Interface edits in an antibody Fv against a bacterial C-methyltransferase domain-containing protein

Target (residues cited without a prefix): MTPKGVTEKSRLTYEYIQYSYNFYKNARQKLRDLYSDLERKGVKRIVFYGASDLAEIAYLSLQETNLELVAVVDDEKMGKKFMRFAVAGPAILGSVAHDVILITSINSTQIILRNIAAMGISPQDVVQIG

Starting Fv (heavy chain H: and light chain L:, each numbered sequentially): VH: QVQLVQSGGGLVQPGGSLRVSCAASGFTFDDVFLDWVRQAPGKGFEWVGRSFSGSGRSTTEYAASVRGRFTISRHTSEDLLYLELNTVKTEDTAVYFCARSDFTRSGYRIVDTGMDIWGQGTMVTVSS VL: DIQMTQSPSSVSASVGDRVIITCRASQGKDLPVAWYQQKPGRAPRLLIYDASKLHSGVPSRFSGRGSGTEFTLTINSLQPEDFATYYCQQNYKYPLTFGGGTKVEIK

Modelled complex:
């Protein structure tokens, strides 16, 4: 690898790190605003739909609040670990007491919303990071 | 033109059965809410029930007053919605409307757009 | 169940008047509420959804507001075509429920 090639690889790595950090910062701010609004409206119990990297950020931000995560559901990752939770199938949404469902998937938002509606759950109990 | 076209209805005796139908024109039923709503003569509205189908799943919801007696169903791939009225009572006399609602994003929230398309109404009269 | 109590049951008004119609929900906070207009022998027409959002094609003289359990529809300058019956509806929780209606009549 030439000196120019090493320099170029280092620049691309730095730019990727900056992009990832800005994504993280922006997500954290949106989640703080969302959680603040939910607390004002008397929400206490939240379910995450999507066991993803975004869900991890959402979990960290949730620890700064009085909101409680009661379940994590995912269509494809049932049985895997997410923090202190075993990821469940979405069917438990009919039995687990919750106030809102937070969509914590980046790439499947429309599919998840349709799945929730098809379970007879009001789409207006659903929130997402905009 | 986007519309809902209704058919069926008419006179039925108490305890009898009747089917009313609702068809899409200019749109498809996938990924929207479809409701049955009734209006007794000279009265306000009563929601009868709702159907939703999307992502290979479907669900129906019913008002307590009709649960167990009425059935909402869809004809797969033909964009037809049915309401089957069974064991009818005189209190079921009304104009029956089908209506469409959708949902959309508003900031953090998902909101129902309200019933933005209504069928023309079908009169059902339950009389001895 | 969420009951929607609508008032007044009727209003006599003249063209150009401001008309205010109120709905109150028996429970809940800041519910999504829709408003419909119905003329005799016709299907209802959507005016407002999510308490304050104007449906496409509805004149701007119609506006909606909601806070807590109380929701209002305002017609700022009543026109001849606005004489009709108006209904509120909550679409948050099953069963979906409607207000009893407000008939707006010419004075």
């Amino acid at each position: 690898m030439t000196p120019k090639g090493v320099t170029e690889k280092s620049r691309l790595t730095y730019e990727y790190i900056q992009y990832s950090y800005n994504f993280y910062k922006n997500a954290r701010q949106k989640l703080r605003d969302l959680y603040s609004d939910l607390e004002r409206k008397g929400v206490k119990r939240i379910v995450f739909y999507g066991a993803s990297d975004l869900a991890e950020i959402a979990y960290l931000s949730l620890q700064e609040t009085n909101l409680e995560l009661v379940a994590v559901v995912d269509d494809e990752k049932m049985g895997k670990k997410f923090m202190r939770f075993a990821v469940a199938g979405p069917a438990i949404l009919g039995s687990v007491a919750h106030d809102v469902i937070l969509i914590t998937s980046i790439n499947s938002t429309q599919i998840i919303l349709r799945n929730i509606a098809a379970m007879g759950i009001s789409p207006q109990d659903v929130v997402q990071i905009g | 033109q986007v519309q809902l076209v209704q058919s069926g209805g008419g006179l039925v005796q108490p305890g009898g059965s009747l089917r009313v139908s609702c068809a899409a024109s200019g749109f498809t039923f996938d990924d929207v809410f479809l409701d049955w709503v009734r209006q007794a003569p000279g009265k306000g509205f009563e929601w009868v029930g709702r159907s939703f189908s999307g992502s290979g799943r479907s669900t129906t919801e019913y008002a307590a007053s009709v649960r167990g007696r009425f059935t909402i169903s869809r004809h797969t791939s033909e964009d037809l919605l049915y309401l089957e009225l069974n064991t009818v009572k005189t209190e079921d006399t009304a104009v029956y409307f089908c209506a469409r609602s959708d949902f959309t994003r508003s900031g953090y929230r998902i909101v129902d757009t309200g019933m933005d398309i209504w069928g023309q109404g079908t009169m059902v009269t339950v009389s001895s | 169940d969420i009951q929607m109590t609508q008032s007044p049951s009727s209003v006599s008004a003249s063209v150009g008047d401001r008309v205010i119609i109120t709905c109150r929900a028996s429970q809940g906070k800041d519910l999504p509420v829709a408003w419909y207009q119905q003329k005799p022998g016709r299907a209802p027409r959507l005016l407002i959804y999510d308490a304050s959002k104007l449906h496409s094609g509805v004149p701007s003289r119609f506006s909606g507001r909601g806070s807590g359990t109380e929701f209002t529809l305002t017609i700022n300058s009543l026109q001849p075509e606005d004489f009709a019956t108006y209904y509120c509806q909550q679409n948050y929780k099953y069963p979906l429920t409607f207000g009893g209606g407000t008939k707006v009549e010419i004075k």

All structures and changes in binding described here came from prediction, not from measurement.

Step 1 made the edit H:R57→S in CDR-H2, where the arginine had packed against the target's A118. The edit was predicted to weaken binding. No reliable complex emerged, so the cause was uncertain, although serine may have been too short to replace that contact. The starting design remained the parent sequence.

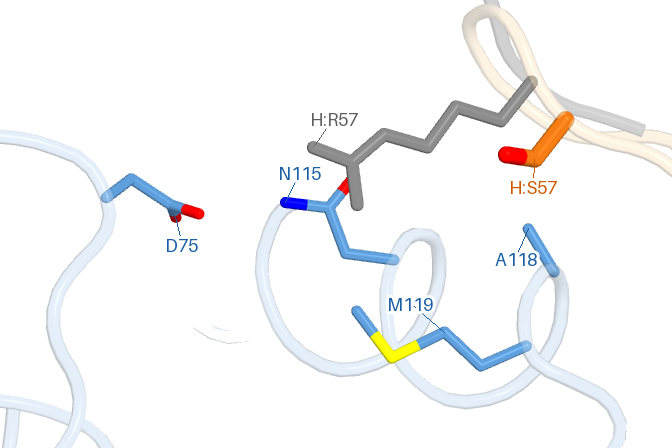
H:R57→S near N115, A118 and M119, with the old side chain gray, the new one orange and target residues blue. Each close-up shows one of several predicted models, with close polar atoms joined by dashes; a bond that most other predictions lack is treated as absent in the text.

Step 2 tested H:R109→W in CDR-H3, replacing an arginine that lay close to the like charge of K41. The result was a predicted loss, and the edit was dropped. The variant could not be placed on the target with confidence. Any relief of charge repulsion may have been outweighed by the difficulty of fitting a rigid indole.

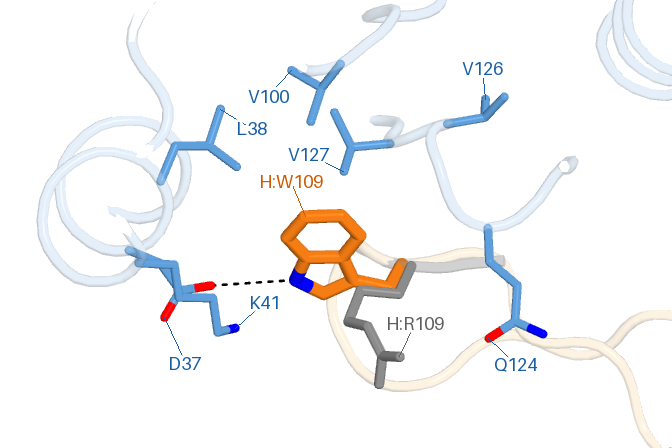
H:R109→W with D37, K41, Q124 and V127.

In step 3, H:I110→Y replaced a CDR-H3 residue that rested on L113, P123, V126 and Q128. This was predicted to be advantageous and was adopted into the parent sequence. The tyrosine packed on L113 and P123, and H:R105 gained a hydrogen bond to the Q128 backbone. A flat ring may have suited this largely nonpolar patch while also settling the surrounding loop.

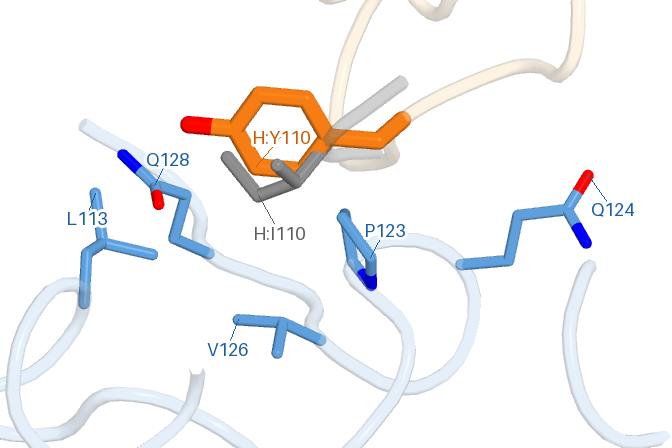
H:I110→Y with L113, P123, V126 and Q128.

Step 4 introduced H:F103→L at a CDR-H3 position that contacted P123. The edit was predicted to be tolerated, and the parent sequence was kept. Leucine maintained the contact, although H:Y110 lost its own with P123. An aromatic ring therefore appeared unnecessary at H:103.

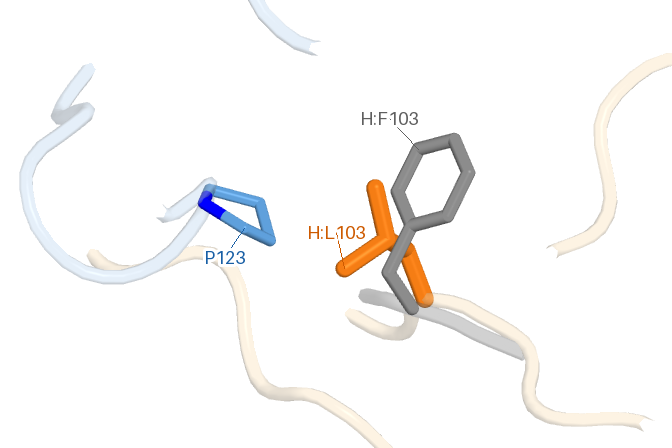
H:F103→L beside P123, with the old binder laid onto the new pose.

Step 5 combined H:F33→L + H:Y110→I + H:D112→G. H:F33, in CDR-H1, had packed on P123, H:Y110 had covered L113 and P123, and H:D112, in CDR-H3, had only grazed Q124. The combination was computed to be unfavorable and was discarded. Its binding mode was left unresolved. Undoing step 3 plausibly contributed, but the effects of the three edits could not be separated.

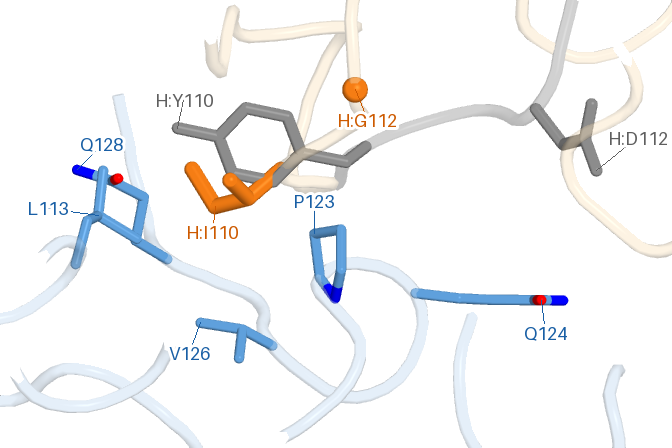
H:Y110→I + H:D112→G with L113, P123, Q124, V126 and Q128.

Step 6 applied H:F103→I to the phenylalanine lying against P123. A large predicted gain followed, and the variant became the parent sequence. Isoleucine touched the same proline as phenylalanine and leucine had, so that contact did not explain the difference. Its β-branched shape may have favored a better-fitting loop conformation. Consistent with this, H:Y110 in the new parent sequence also reached the target's I103 and hydrogen-bonded to Q128 and the V126 backbone.

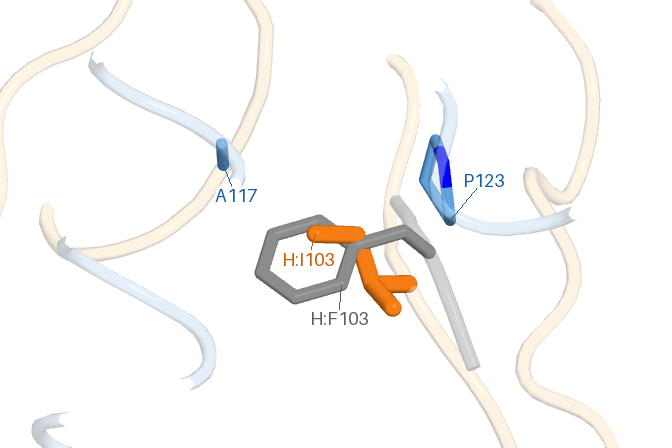
H:F103→I beside A117 and P123, with the old binder laid onto the new pose.

In step 7, H:G54→A added a methyl group to a CDR-H2 residue that had only brushed R114. Predicted binding was essentially unchanged, and the edit was not retained. The alanine packed on R114 and H:R57 formed a hydrogen bond to N115, while H:S55 lost its contact with R114. These shifts may simply have offset one another.

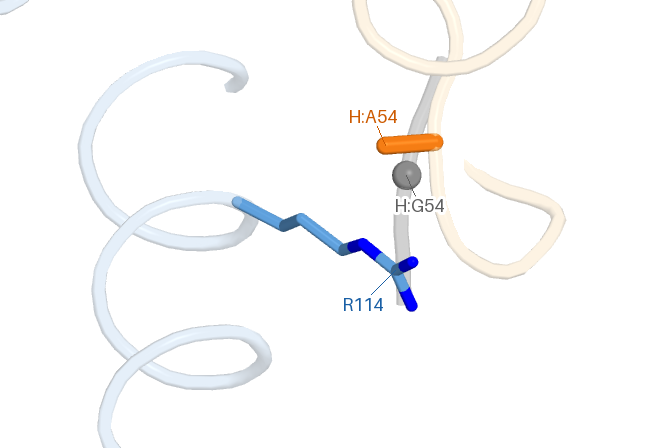
H:G54→A beside R114.

Step 8 examined H:F33→Y + H:F52→W + H:R105→I. H:F33 had packed on A117 and P123, H:F52 in CDR-H2 on R114, A117 and A118, and H:R105 in CDR-H3 had bonded to the Q128 backbone. The set was predicted to be strongly damaging and was rejected. The tryptophan kept its predecessor's partners, but the tyrosine made only marginal contact with A117, I121 and P123. The isoleucine lay against Q128 without the hydrogen bond, and H:Y110 gained packing there while H:Y108 lost contact with D33. A poorer fit at H:33 and the missing bond were both plausible causes.

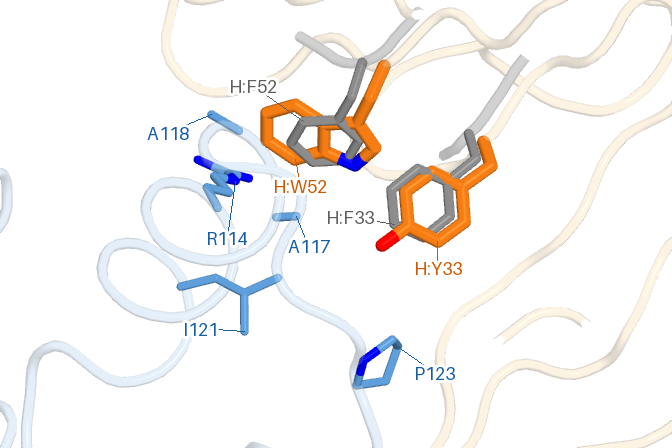
H:F52→W + H:F33→Y with R114, A117, A118, I121 and P123.

Step 9 comprised H:F33→W + H:F52→Y + L:P32→D. The phenylalanines had together covered R114, A117, A118 and P123, while the CDR-L1 proline had rested on Q124. A large loss was predicted, so the parent sequence stood. With no dependable structure, the cause remained open. The larger rings may have crowded the helix carrying A117, or the aspartate may have brought an unwelcome charge near D125.

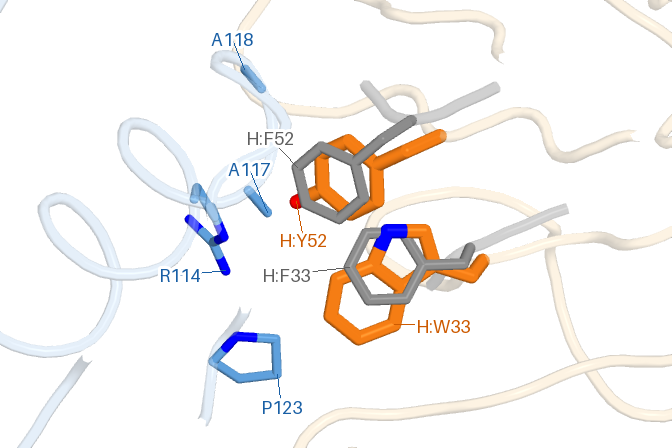
H:F52→Y + H:F33→W with R114, A117, A118 and P123.

Step 10 tested H:D31→N + H:R57→N + H:R105→E. These edits replaced a CDR-H1 aspartate salt-bridged to R114, the arginine on A118 and the arginine bonded to the Q128 backbone. Together they were predicted to weaken binding, and none was kept. H:N31 still touched R114 without the salt bridge, H:N57 had no stable partner, and H:E105 hydrogen-bonded to Q128 but no longer to its backbone. H:Y108 shifted from D33 and I129 toward D37 and V127. The loss could have arisen at any of the edited sites.

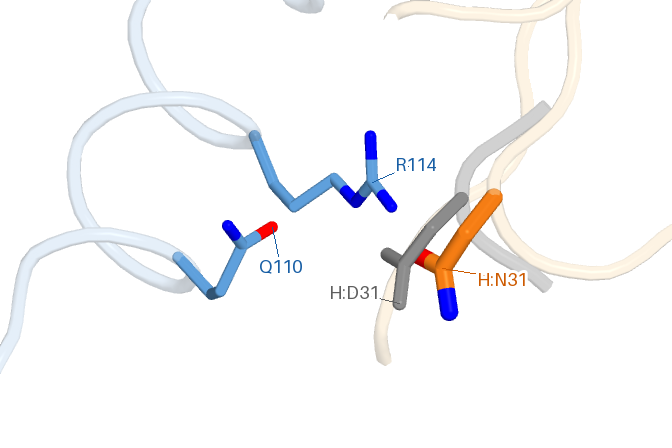
H:D31→N with Q110 and R114.

In step 11, H:F33→P replaced the ring that lay on A117 and P123. This was computed to be highly unfavorable and was not carried forward. The complex could not be modelled reliably. Proline removes both the aromatic surface and the backbone NH, so it may have cost packing and distorted CDR-H1 at once.

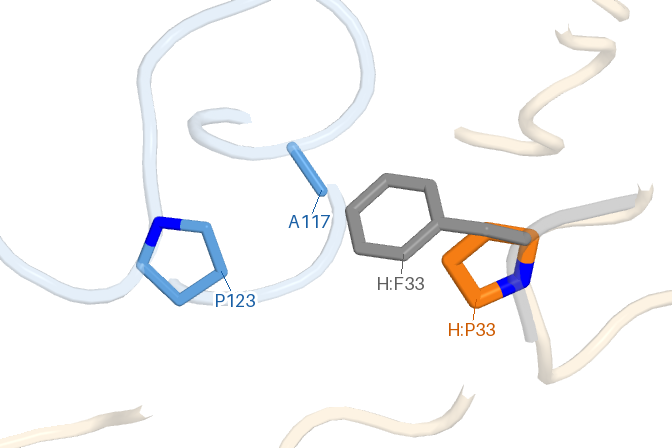
H:F33→P with A117 and P123, the variant laid onto the earlier design's pose.

Step 12 combined H:G54→A + H:R57→S + H:Y110→H. The glycine had skimmed R114 and the arginine had touched A118. The tyrosine had packed on the target's I103, L113, P123 and V126, with hydrogen bonds to V126 and Q128. The combination was predicted to be tolerated, leaving the parent sequence in place. The alanine again met R114, and the serine made no lasting contact. Histidine kept most of the tyrosine's packing and bonded to both V126 and Q128, while H:R105 traded its backbone bond for packing on Q128. A smaller ring thus seemed acceptable here, though opposing effects could have cancelled.

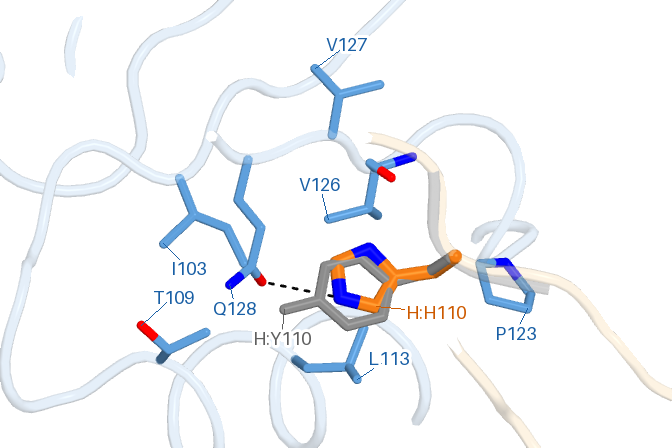
H:Y110→H with the target's I103, L113, P123, V126 and Q128.

Step 13 made H:S55→Y in CDR-H2, where the serine had contacted R114. The outcome was a predicted loss, and the serine was retained. The tyrosine reached I111 as well as R114, so the contacts alone did not account for the result. A bulky ring may have strained this short turn.

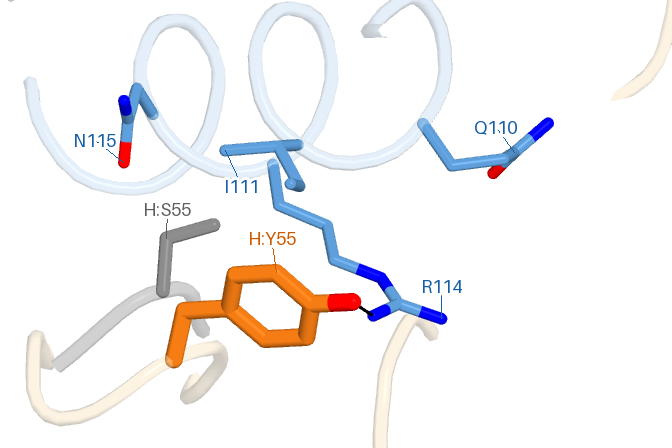
H:S55→Y with Q110, I111, R114 and N115.

Step 14 introduced H:D31→A + H:R57→S + H:Y110→F. The old residues had provided the salt bridge to R114, the contact with A118, and the packing and hydrogen bonds around L113, V126 and Q128, respectively. The set was predicted to strengthen binding, and all three edits entered the parent sequence. H:A31 bonded to R114 through its backbone, and H:S57 had no steady partner. H:F110 lost the tyrosine's hydrogen bonds but packed on the target's I103, T109, L113, P123, V126, V127 and Q128.

Nearby, H:I103 reached L113, H:R105 added a bond to Q128, and H:R109 bonded to the Q124 backbone, while H:F33 lost P123, H:S55 lost R114 and H:T59 lost A118. Removing the hydroxyl may have let the ring sit more snugly in a nonpolar pocket, but no edit could be credited individually. The loss seen with H:R57→S in step 1 had evidently been masked or had depended on context.

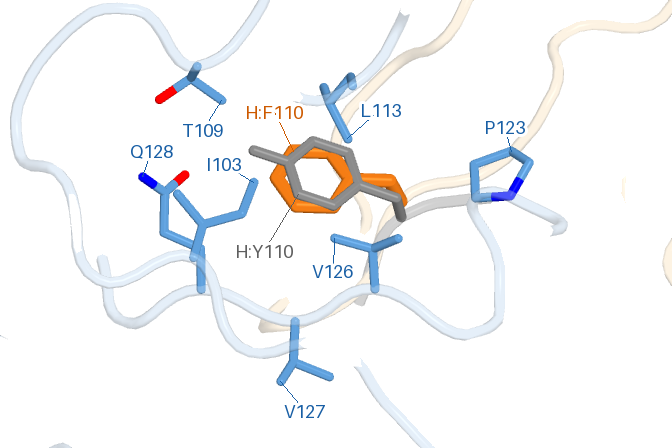
H:Y110→F with the target's I103, T109, L113, P123, V126, V127 and Q128.

Step 15 tested H:R105→I alone, replacing an arginine that packed on Q128 and hydrogen-bonded to both its backbone and its side chain. The edit was predicted to be severely damaging and was rejected. Isoleucine scarcely reached Q128, and H:R109 lost its bond to Q124. The short, nonpolar side chain probably left the edge of the target strand without a partner, which may also have contributed in step 8.

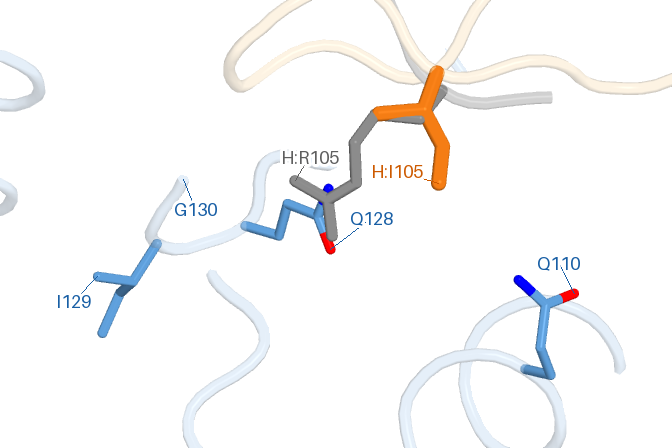
H:R105→I with Q110, Q128, I129 and G130.

In step 16, H:D30→N neutralized a CDR-H1 residue at the fringe of R114. Neither a gain nor a loss was predicted, and the parent sequence was unchanged. Asparagine remained just as peripheral, suggesting that this charge mattered little. H:T59 regained A118, and the bond from H:R109 to Q124 disappeared without evident cost.

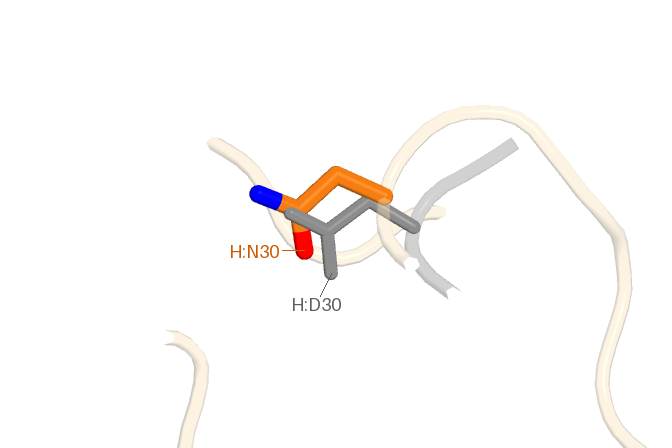
H:D30→N, with no target residue close enough to be drawn.

Step 17 applied H:R105→F to the arginine bonded to Q128. It was computed to be unfavorable, though less so than isoleucine, and was not adopted. The ring packed on Q128 and G130 but made no hydrogen bond. H:F33 regained P123, H:F52 shifted from A118 to R114, and H:I103 lost L113. Added packing apparently made up for only part of what the arginine had supplied.

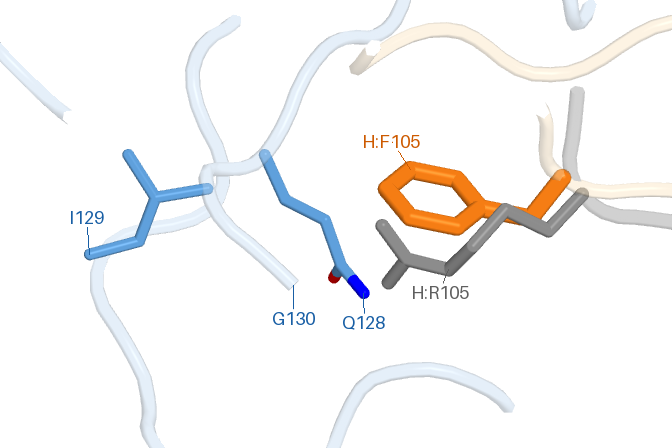
H:R105→F with Q128, I129 and G130.

The best design was that of step 14, which differed from the start by H:D31→A + H:R57→S + H:F103→I + H:I110→F. It showed a large predicted gain over the start and a confidently modelled interface.

Final Fv: VH: QVQLVQSGGGLVQPGGSLRVSCAASGFTFDAVFLDWVRQAPGKGFEWVGRSFSGSGSSTTEYAASVRGRFTISRHTSEDLLYLELNTVKTEDTAVYFCARSDITRSGYRFVDTGMDIWGQGTMVTVSS VL: DIQMTQSPSSVSASVGDRVIITCRASQGKDLPVAWYQQKPGRAPRLLIYDASKLHSGVPSRFSGRGSGTEFTLTINSLQPEDFATYYCQQNYKYPLTFGGGTKVEIK

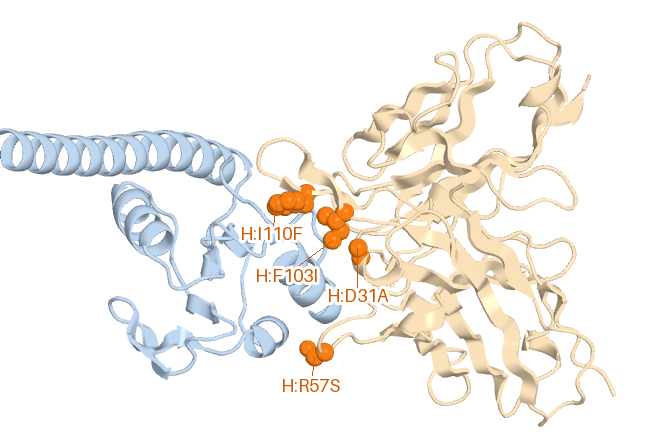
The whole final complex, with the target pale blue, the binder pale orange and the side chains that differ from the start as orange spheres.

Overall, the predictions favored a binder anchored by CDR-H3. They preferred a ring at H:110, in the pocket around L113, P123 and V126, with tyrosine improving on isoleucine and phenylalanine present in the best combination. At H:103, against P123, they strongly preferred isoleucine to leucine or phenylalanine. H:105 was best left as arginine, whose long side chain could donate hydrogen bonds to Q128. The rest of the modelled interface included H:Y108, pairing with the Q128 backbone and packing on D33 and L34, and H:F33 and H:F52 over A117 and A118. L:P32, L:Y92 and L:Y94 met the loop from G120 to D125. Of these supporting positions, only H:33 was edited alone.

The predictions disfavored nonpolar replacements at H:105, proline at H:33, tyrosine at H:55 and tryptophan at H:109, despite the like charge that this arginine faced. Every variant that altered H:F33 or H:F52 was predicted to lose binding, although most carried other edits too. Small changes at H:30 and H:54 were tolerated, and the salt bridge to R114 was dispensable in the best design.